# Fitting a minibinder to a DinB-like domain, one mutation at a time

How can one small protein suit a surface that is greasy in some places and polar in others? This site on a DinB-like domain-containing protein sets a loop with exposed hydrophobic side chains beside helices bearing amides, hydroxyls and a positive charge. Covering hydrophobic groups is generally favourable, whereas polar groups that lose their water need new partners. The binder facing this problem is a helical design of 91 residues.

Target sequence: MSENKRISSLYQSIYNGNPWLEVNLANTLKDVNADQAYKKINPNLNTIWEIVNHLIQWRRNILRRVQGEVITTPDHNYFVPIIDPSEAAWEQSLQSLDKSQELWNSFLENFDDADLDKIYANNNHTYYEHIHGIIQHDVYHLGQIVILKKMLKTV

Starting binder sequence: GLSGAEEAATEEAIEDLIEKAANYLENLKAQGLPPDQAPEITVELLAQLIEALAYNHGVELDDENMEEIEEELEDYVADYEEFLEELAAQQ

The predicted pose of the binder on its target:
């Protein structure tokens, strides 16, 4: 199996499959409504919704980088306030996250494994490190979402 | 180039998102938070938020769109900053 297909399989499994760690993003989010996603449990913690938008934007950013774009990280690291806390807007965020997974699947399917060793000019990391890094980033924030969901269940 | 229909839809989305950002700033002022607890809001933060929201709705914003957004946000942010300065002066 080619490396691009191994990476794609891991990425898909963390999103909506059966990964080794037995938790995936889609299943974790499926029972979260807009009110829960918007709930600020602690002023020093991001909300579930802020984390989801942060994931969407980083998935987008890294996809652009590994296609050759030079992109800086914004000062707020894609943690921006939720200004429309409606159920419709939450569904849009979830659909955009789902769309980001489809875009990554399509990219990886056509990705040339020889390009994995390319160096991204802005930070001297390989394309492999960026691509594998987005999987690590998903897992890191998946853990945060799981904890936040547990906190929402305690009064 | 965008088509005429795509350009009109993009402009409508921008106008809607700027209005939402302006309403957000008005809601912050209405909360009556002490100046040292009020969120720091910049043109950069709101422009980033608008770009992210447009992306979530399937609208791609180019550099010209972003420049327009930043220009329109300047007055709203300045108004918010002036509001916080007035509150601080009342201490």
């Amino acid at each position: 199996m080619s490396e691009n297909k191994r990476i794609s399989s891991l990425y898909q499994s963390i999103y909506n499959g059966n990964p080794w760690l037995e938790v995936n993003l889609a299943n974790t989010l499926k029972d979260v409504n807009a009110d829960q996603a918007y709930k600020k449990i602690n002023p020093n913690l991001n909300t579930i919704w802020e984390i989801v938008n942060h994931l969407i934007q980083w998935r987008r950013n890294i996809l652009r980088r590994v296609q050759g774009e030079v992109i800086t990280t914004p000062d707020h690291n894609y943690f921006v306030p939720i200004i429309d806390p409606s159920e419709a807007a939450w569904e849009q965020s979830l659909q955009s996250l789902d769309k980001s997974q489809e875009l990554w699947n399509s990219f990886l399917e056509n990705f040339d494994d020889a390009d994995l060793d390319k160096i991204y000019a802005n930070n001297n990391h390989t394309y492999y490190e960026h691509i594998h890094g987005i999987i690590q980033h998903d897992v890191y924030h998946l853990g945060q979402i799981v904890i936040l969901k547990k906190m929402l269940k305690t009064v | 180039g965008l088509s005429g229909a795509e350009e009109a839809a993009t402009e409508e989305a921008i106008e809607d998102l700027i209005e939402k950002a302006a309403n957000y700033l008005e809601n912050l002022k209405a909360q009556g938070l002490p100046p040292d607890q009020a969120p720091e809001i910049t043109v950069e933060l709101l422009a980033q938020l608008i770009e992210a929201l447009a992306y979530n709705h399937g609208v791609e914003l180019d550099d010209e769109n972003m420049e327009e957004i930043e220009e329109e946000l300047e007055d709203y942010v300045a108004d918010y900053e002036e509001f916080l300065e007035e509150l601080a002066a009342q201490q």

Every structure and every change in binding described here is computed, and none has been checked by measurement. Each mutant is made from, and compared with, the best design so far, called the incumbent.

## E51→W

E51, on the binder's second helix, forms a salt bridge with target R60. Would tryptophan here leave the binder holding the target any differently from the starting design?

Result: Yes, it is predicted to bind more weakly. The mutant cannot be placed reliably on the target, so its contacts are unknown. Losing the negative charge, adding a bulky ring, or both could be responsible. E51 stays.

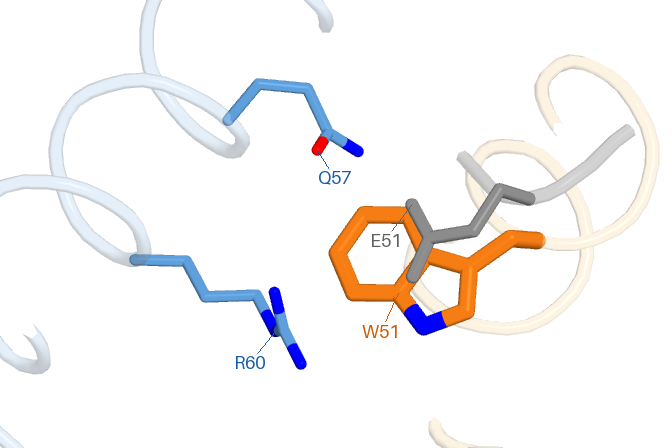
E51→W beside target Q57 and R60, with the old side chain in gray, the new one in orange and target residues in blue. Only one of the repeated predictions is pictured each time, with dashes for its possible hydrogen bonds; the text goes by what most predictions agree on, which may be fewer bonds.

## A52→T

Binder A52, also on the second helix, rests its methyl group against target Q57. Should a mutation to threonine be avoided?

Result: No, it greatly boosts predicted binding. T52 lies against target N53 and V80. Binder N56 gains hydrogen bonds to target N53 and S93, and binder Q48 reaches target H76, although binder K20 loses its salt bridge to target D84. Threonine's hydroxyl and methyl may suit a spot between an amide and a hydrophobic side chain. This mutant becomes the incumbent.

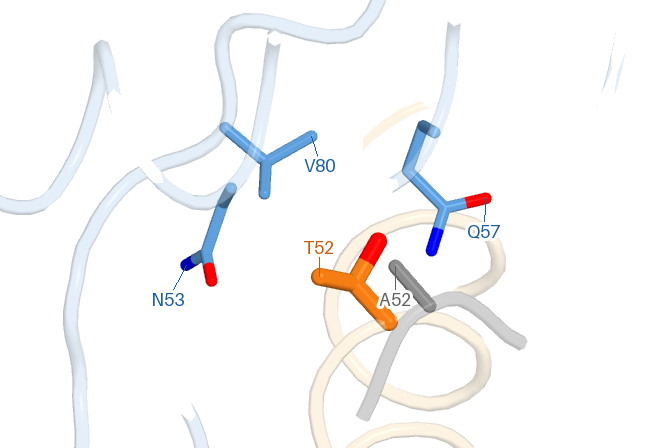
A52→T with target N53, Q57 and V80.

## E60→M

In the incumbent, binder loop residue E60 only grazes target R60. Would the binder bind better or worse with methionine here?

Result: Neither, predicted binding is similar. M60 also just brushes target R60, suggesting that charge adds little at so marginal a contact. The incumbent keeps E60.

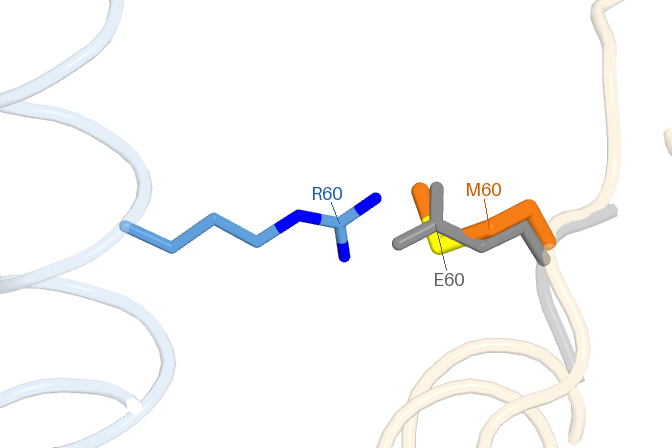
E60→M with target R60.

## Y24→F

Y24, on the binder's first helix, lies against P81 and I83 of the target loop. Would you expect phenylalanine, which lacks only the hydroxyl, to destabilise the complex?

Result: Yes, the modelled complex is much less stable. F24 still meets target P81 and I83, but the binder shifts its position. The hydroxyl may help set the binding geometry, though the contacts do not show how. Y24 is retained.

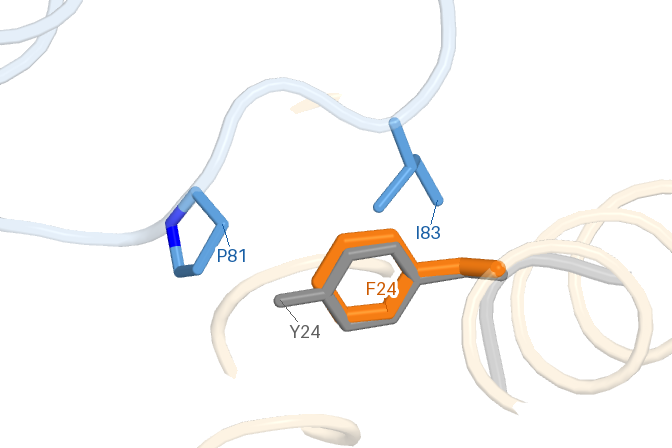
Y24→F with target P81 and I83.

## N56→S

Binder N56, on the second helix, hydrogen-bonds to target N53, S93 and S96. Which better describes the serine mutant: a stronger binder than the incumbent, or a weaker one?

Result: A far weaker one, by prediction. S56 only skims target Q92 and S96, and the hydrogen bonds are gone. Nearby contacts change too, with binder T52 trading target N53 for Q57 and binder Q48 leaving target Y78 and V80. Serine is probably too short to replace an amide that bridges several partners. N56 stays.

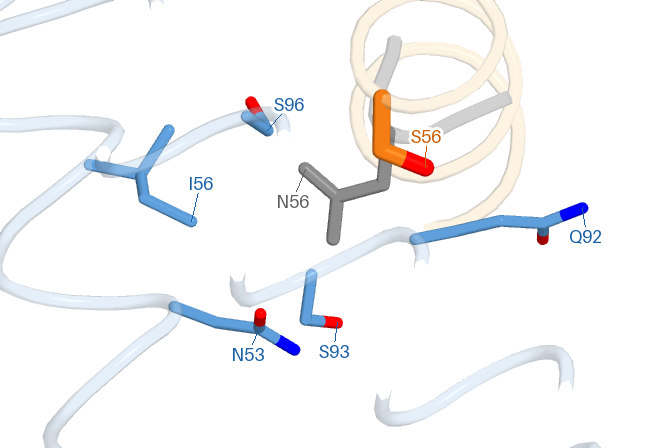
N56→S with target N53, Q92, S93 and S96.

## Y55→S

Binder Y55 extends from the second helix to cover target I56 and R60. Would serine here make the binder bind any differently from the incumbent?

Result: Yes, computed binding is far weaker. No dependable arrangement of the complex emerges. A likely reason is that serine cannot cover the isoleucine and the arginine's long side chain as an aromatic ring can. The mutation is dropped.

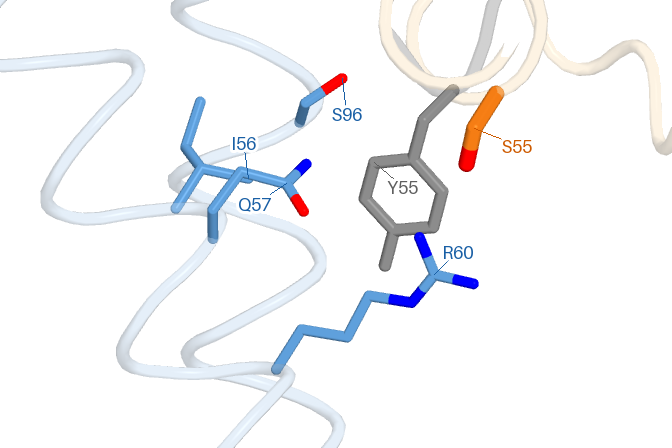
Y55→S with target I56, Q57, R60 and S96.

## Y24→S

Binder Y24 sits against target P81 and I83. Should serine, which keeps a hydroxyl but gives up the ring, be avoided?

Result: Yes, predicted binding drops sharply. The binder's placement becomes uncertain, so no new contacts can be described. Taken with the phenylalanine mutant, this suggests that neither a ring nor a hydroxyl is enough alone. Y24 remains.

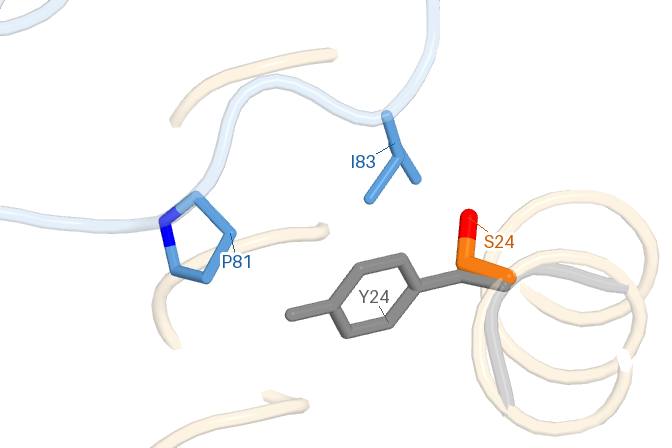
Y24→S, with the mutant laid onto the earlier design's pose beside target P81 and I83.

## E44→G

Binder E44, on the second helix, makes only glancing contact with target H76. Would binding be better or worse after mutation to glycine?

Result: Neither, it is expected to be similar. G44 remains at the fringe of target H76. The glutamate apparently contributes little to the interface, and the incumbent is unchanged.

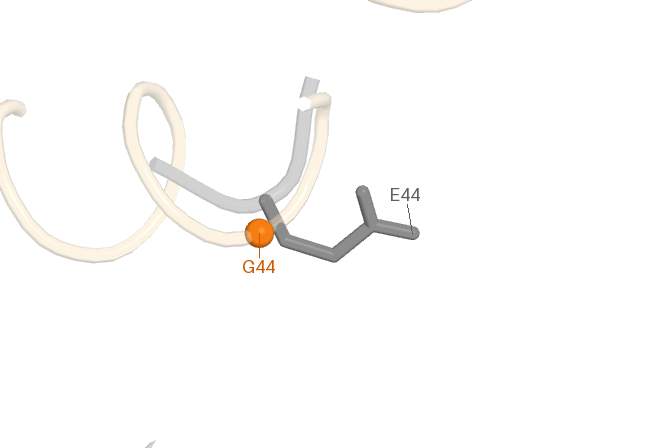
E44→G, with no target residue close enough to be drawn.

## E60→N

From its loop, binder E60 scarcely reaches target R60. Would you expect the shorter, uncharged asparagine to destabilise the complex?

Result: No, computed stability stays about the same. N60 has no consistent contact with the target. As with methionine, removing the charge has little effect, so this position seems peripheral. E60 stays.

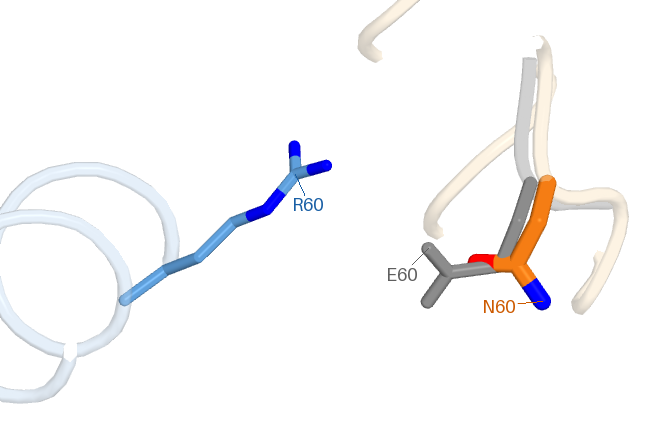
E60→N with target R60.

## T52→I

Binder T52 contacts target N53 and V80, and isoleucine would replace its hydroxyl with an ethyl group. Is this mutant a stronger binder than the incumbent, or a weaker one?

Result: A weaker one, as modelled. I52 keeps both contacts and adds target Q57, while binder Q48 moves from target H76 to P74. A wholly nonpolar group may sit less comfortably among the target's amides in this version of the binder, even though it touches more of them. T52 is kept.

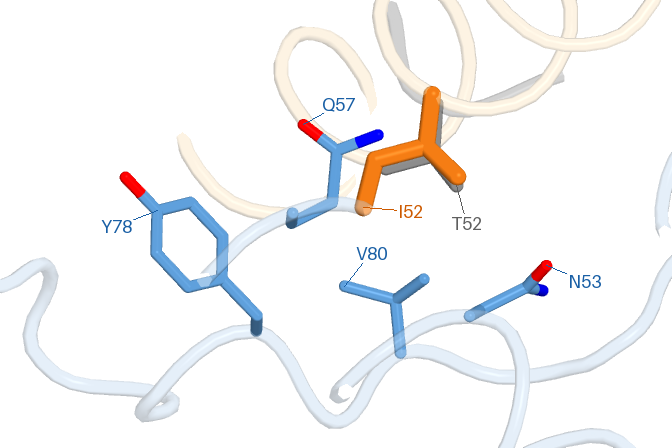
T52→I with target N53, Q57, Y78 and V80.

## T52→Y

Binder T52 is a compact neighbour for target N53 and V80. Would the much larger tyrosine leave the binder binding any differently?

Result: No, predicted binding is essentially the same. Y52 hydrogen-bonds to target N53 and lies against it, I56 and Q57, and a backbone hydrogen bond appears between binder N56 and target Q92. However, binder Y55 loses target I56, and binder Q48 loses target Y78 and V80. The gains and losses plausibly cancel, and the incumbent stands.

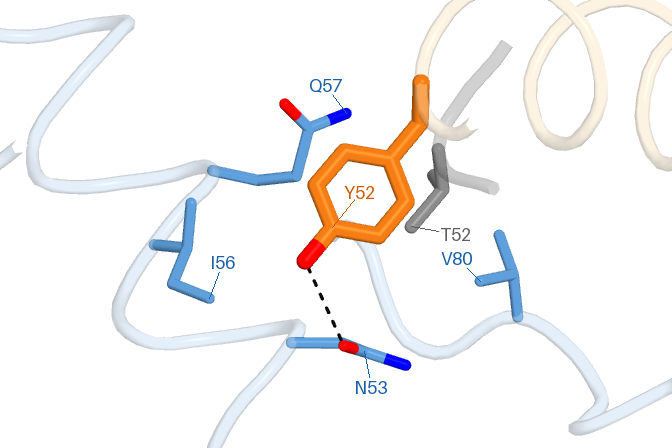
T52→Y with target N53, I56, Q57 and V80.

## L49→M

Binder L49, on the second helix, presses against V80, P81 and I83 in the target loop. Should methionine be avoided here?

Result: No, it gives a large rise in predicted binding. M49 touches the same residues. Binder K20 regains its salt bridge to target D84, which binder L53 now also contacts, while binder Q48 loses target Y78 and binder T52 loses target V80. An unbranched, flexible side chain may let the loop settle more easily than leucine does. This mutant is the new incumbent.

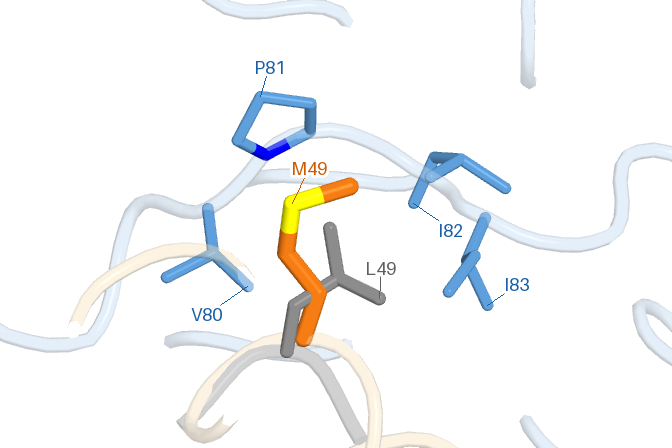
L49→M with target V80, P81, I82 and I83.

## M49→A

Binder M49 spans target V80, P81 and I83. Would the binder bind better or worse with only alanine's methyl group here?

Result: Better, according to the prediction. A49 keeps target V80 and P81 but lets go of I83, and binder T52 recovers its contact with target V80. With alanine ahead of methionine and methionine ahead of leucine, room for the target loop seems to matter more here than hydrophobic bulk. A49 is carried forward.

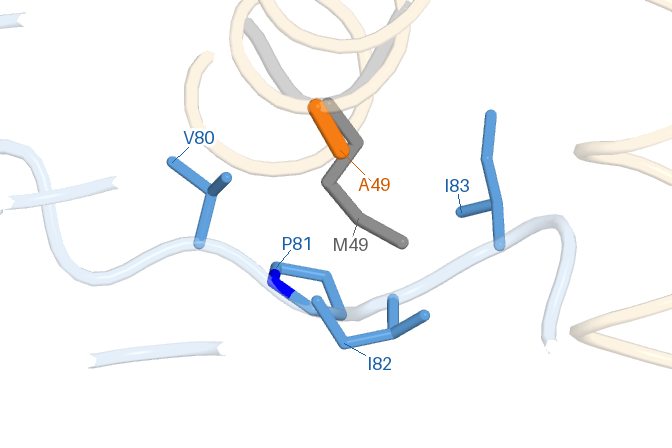
M49→A with target V80, P81, I82 and I83.

## H57→R

Binder H57, late in the second helix, rests against target Q92 and hydrogen-bonds to it. Would you expect arginine to destabilise the complex?

Result: No, the modelled complex is about as stable as before. R57 leaves target Q92 for a salt bridge with target D84, while binder K20 loses its own bridge to that residue and meets target I83. Binder N56 picks up contact with target Q92. One positive partner seems simply to replace another, and H57 stays.

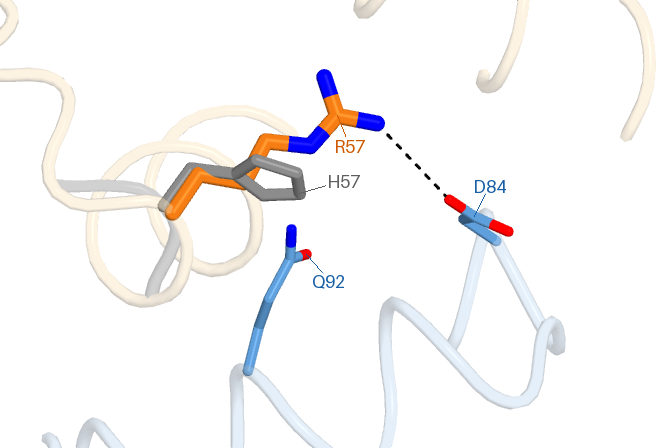
H57→R with target D84 and Q92.

## Q48→G

Binder Q48, on the second helix, leans on target H76 and V80. Which better describes the glycine mutant: a stronger binder or a weaker one?

Result: Neither; it is predicted to bind equivalently. G48 hardly reaches either residue, while binder E60 forms a salt bridge with target R60. Either the glutamine's contacts are worth little or the new bridge offsets their loss. The incumbent keeps Q48.

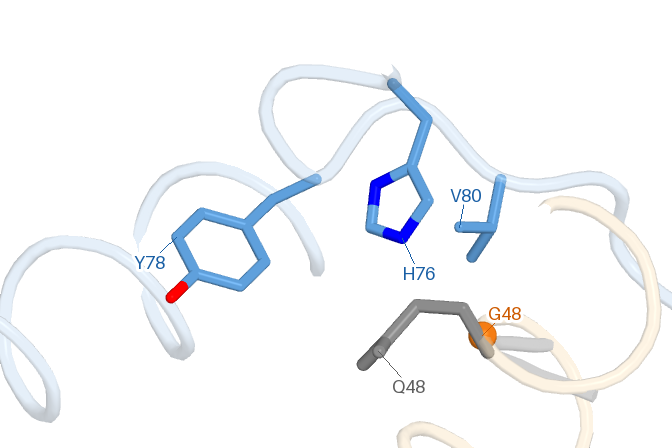
Q48→G with target H76, Y78 and V80.

## T52→I alongside A49

Binder T52 touches target N53 and V80 as it did earlier, but one helical turn away, alanine now stands in place of leucine. Would isoleucine at position 52 make this binder bind any differently from the incumbent?

Result: No, computed binding is essentially unchanged. I52 again meets target N53, Q57 and V80, and binder H57 gains contact with target A89. The earlier penalty is absent, perhaps because the smaller residue at binder position 49 leaves room to adjust. T52 is retained.

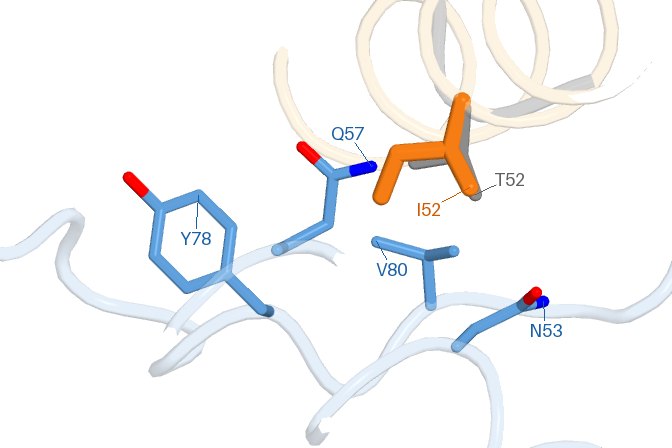
T52→I in the A49 binder, with target N53, Q57, Y78 and V80.

## What this target wants from a binder

The best design overall carries A52→T and L49→A, the latter reached through methionine. It is predicted to bind far better than the start, and its interface is modelled with confidence.

Final binder sequence: GLSGAEEAATEEAIEDLIEKAANYLENLKAQGLPPDQAPEITVELLAQAIETLAYNHGVELDDENMEEIEEELEDYVADYEEFLEELAAQQ

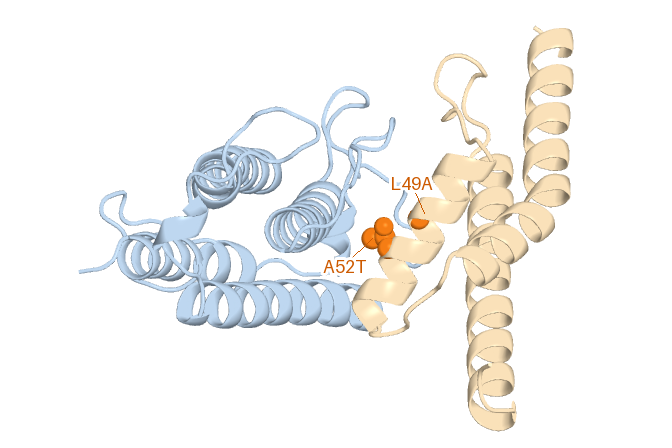
The whole final complex, with the target in pale blue, the binder in pale orange and side chains that differ from the start as orange spheres.

Against the target loop, the predictions favour tyrosine at binder position 24, covering target P81 and I83, and a small side chain at binder position 49, next to target V80 and P81. Binder L45 and L53 add hydrophobic contact, and binder K20 pairs with target D84, although no mutant tests these residues directly.

Against the target helices, the predictions favour binder E51 for its salt bridge to target R60, binder Y55 for covering target I56 and R60, and binder N56 for its hydrogen bonds to target N53, S93 and S96. Binder position 52 benefits from a side chain that reaches target N53. Threonine serves well, tyrosine matches it where tried, and isoleucine matches it beside binder A49 but not L49. Binder positions 44, 48, 57 and 60 tolerate the mutations tried without gaining from them.

The predictions argue against serine at binder positions 24, 55 and 56, phenylalanine at 24, tryptophan at 51, alanine at 52 and leucine at 49. They favour a binder that keeps its interface tyrosines, gives the target's polar groups partners within reach, and leaves room for the loop.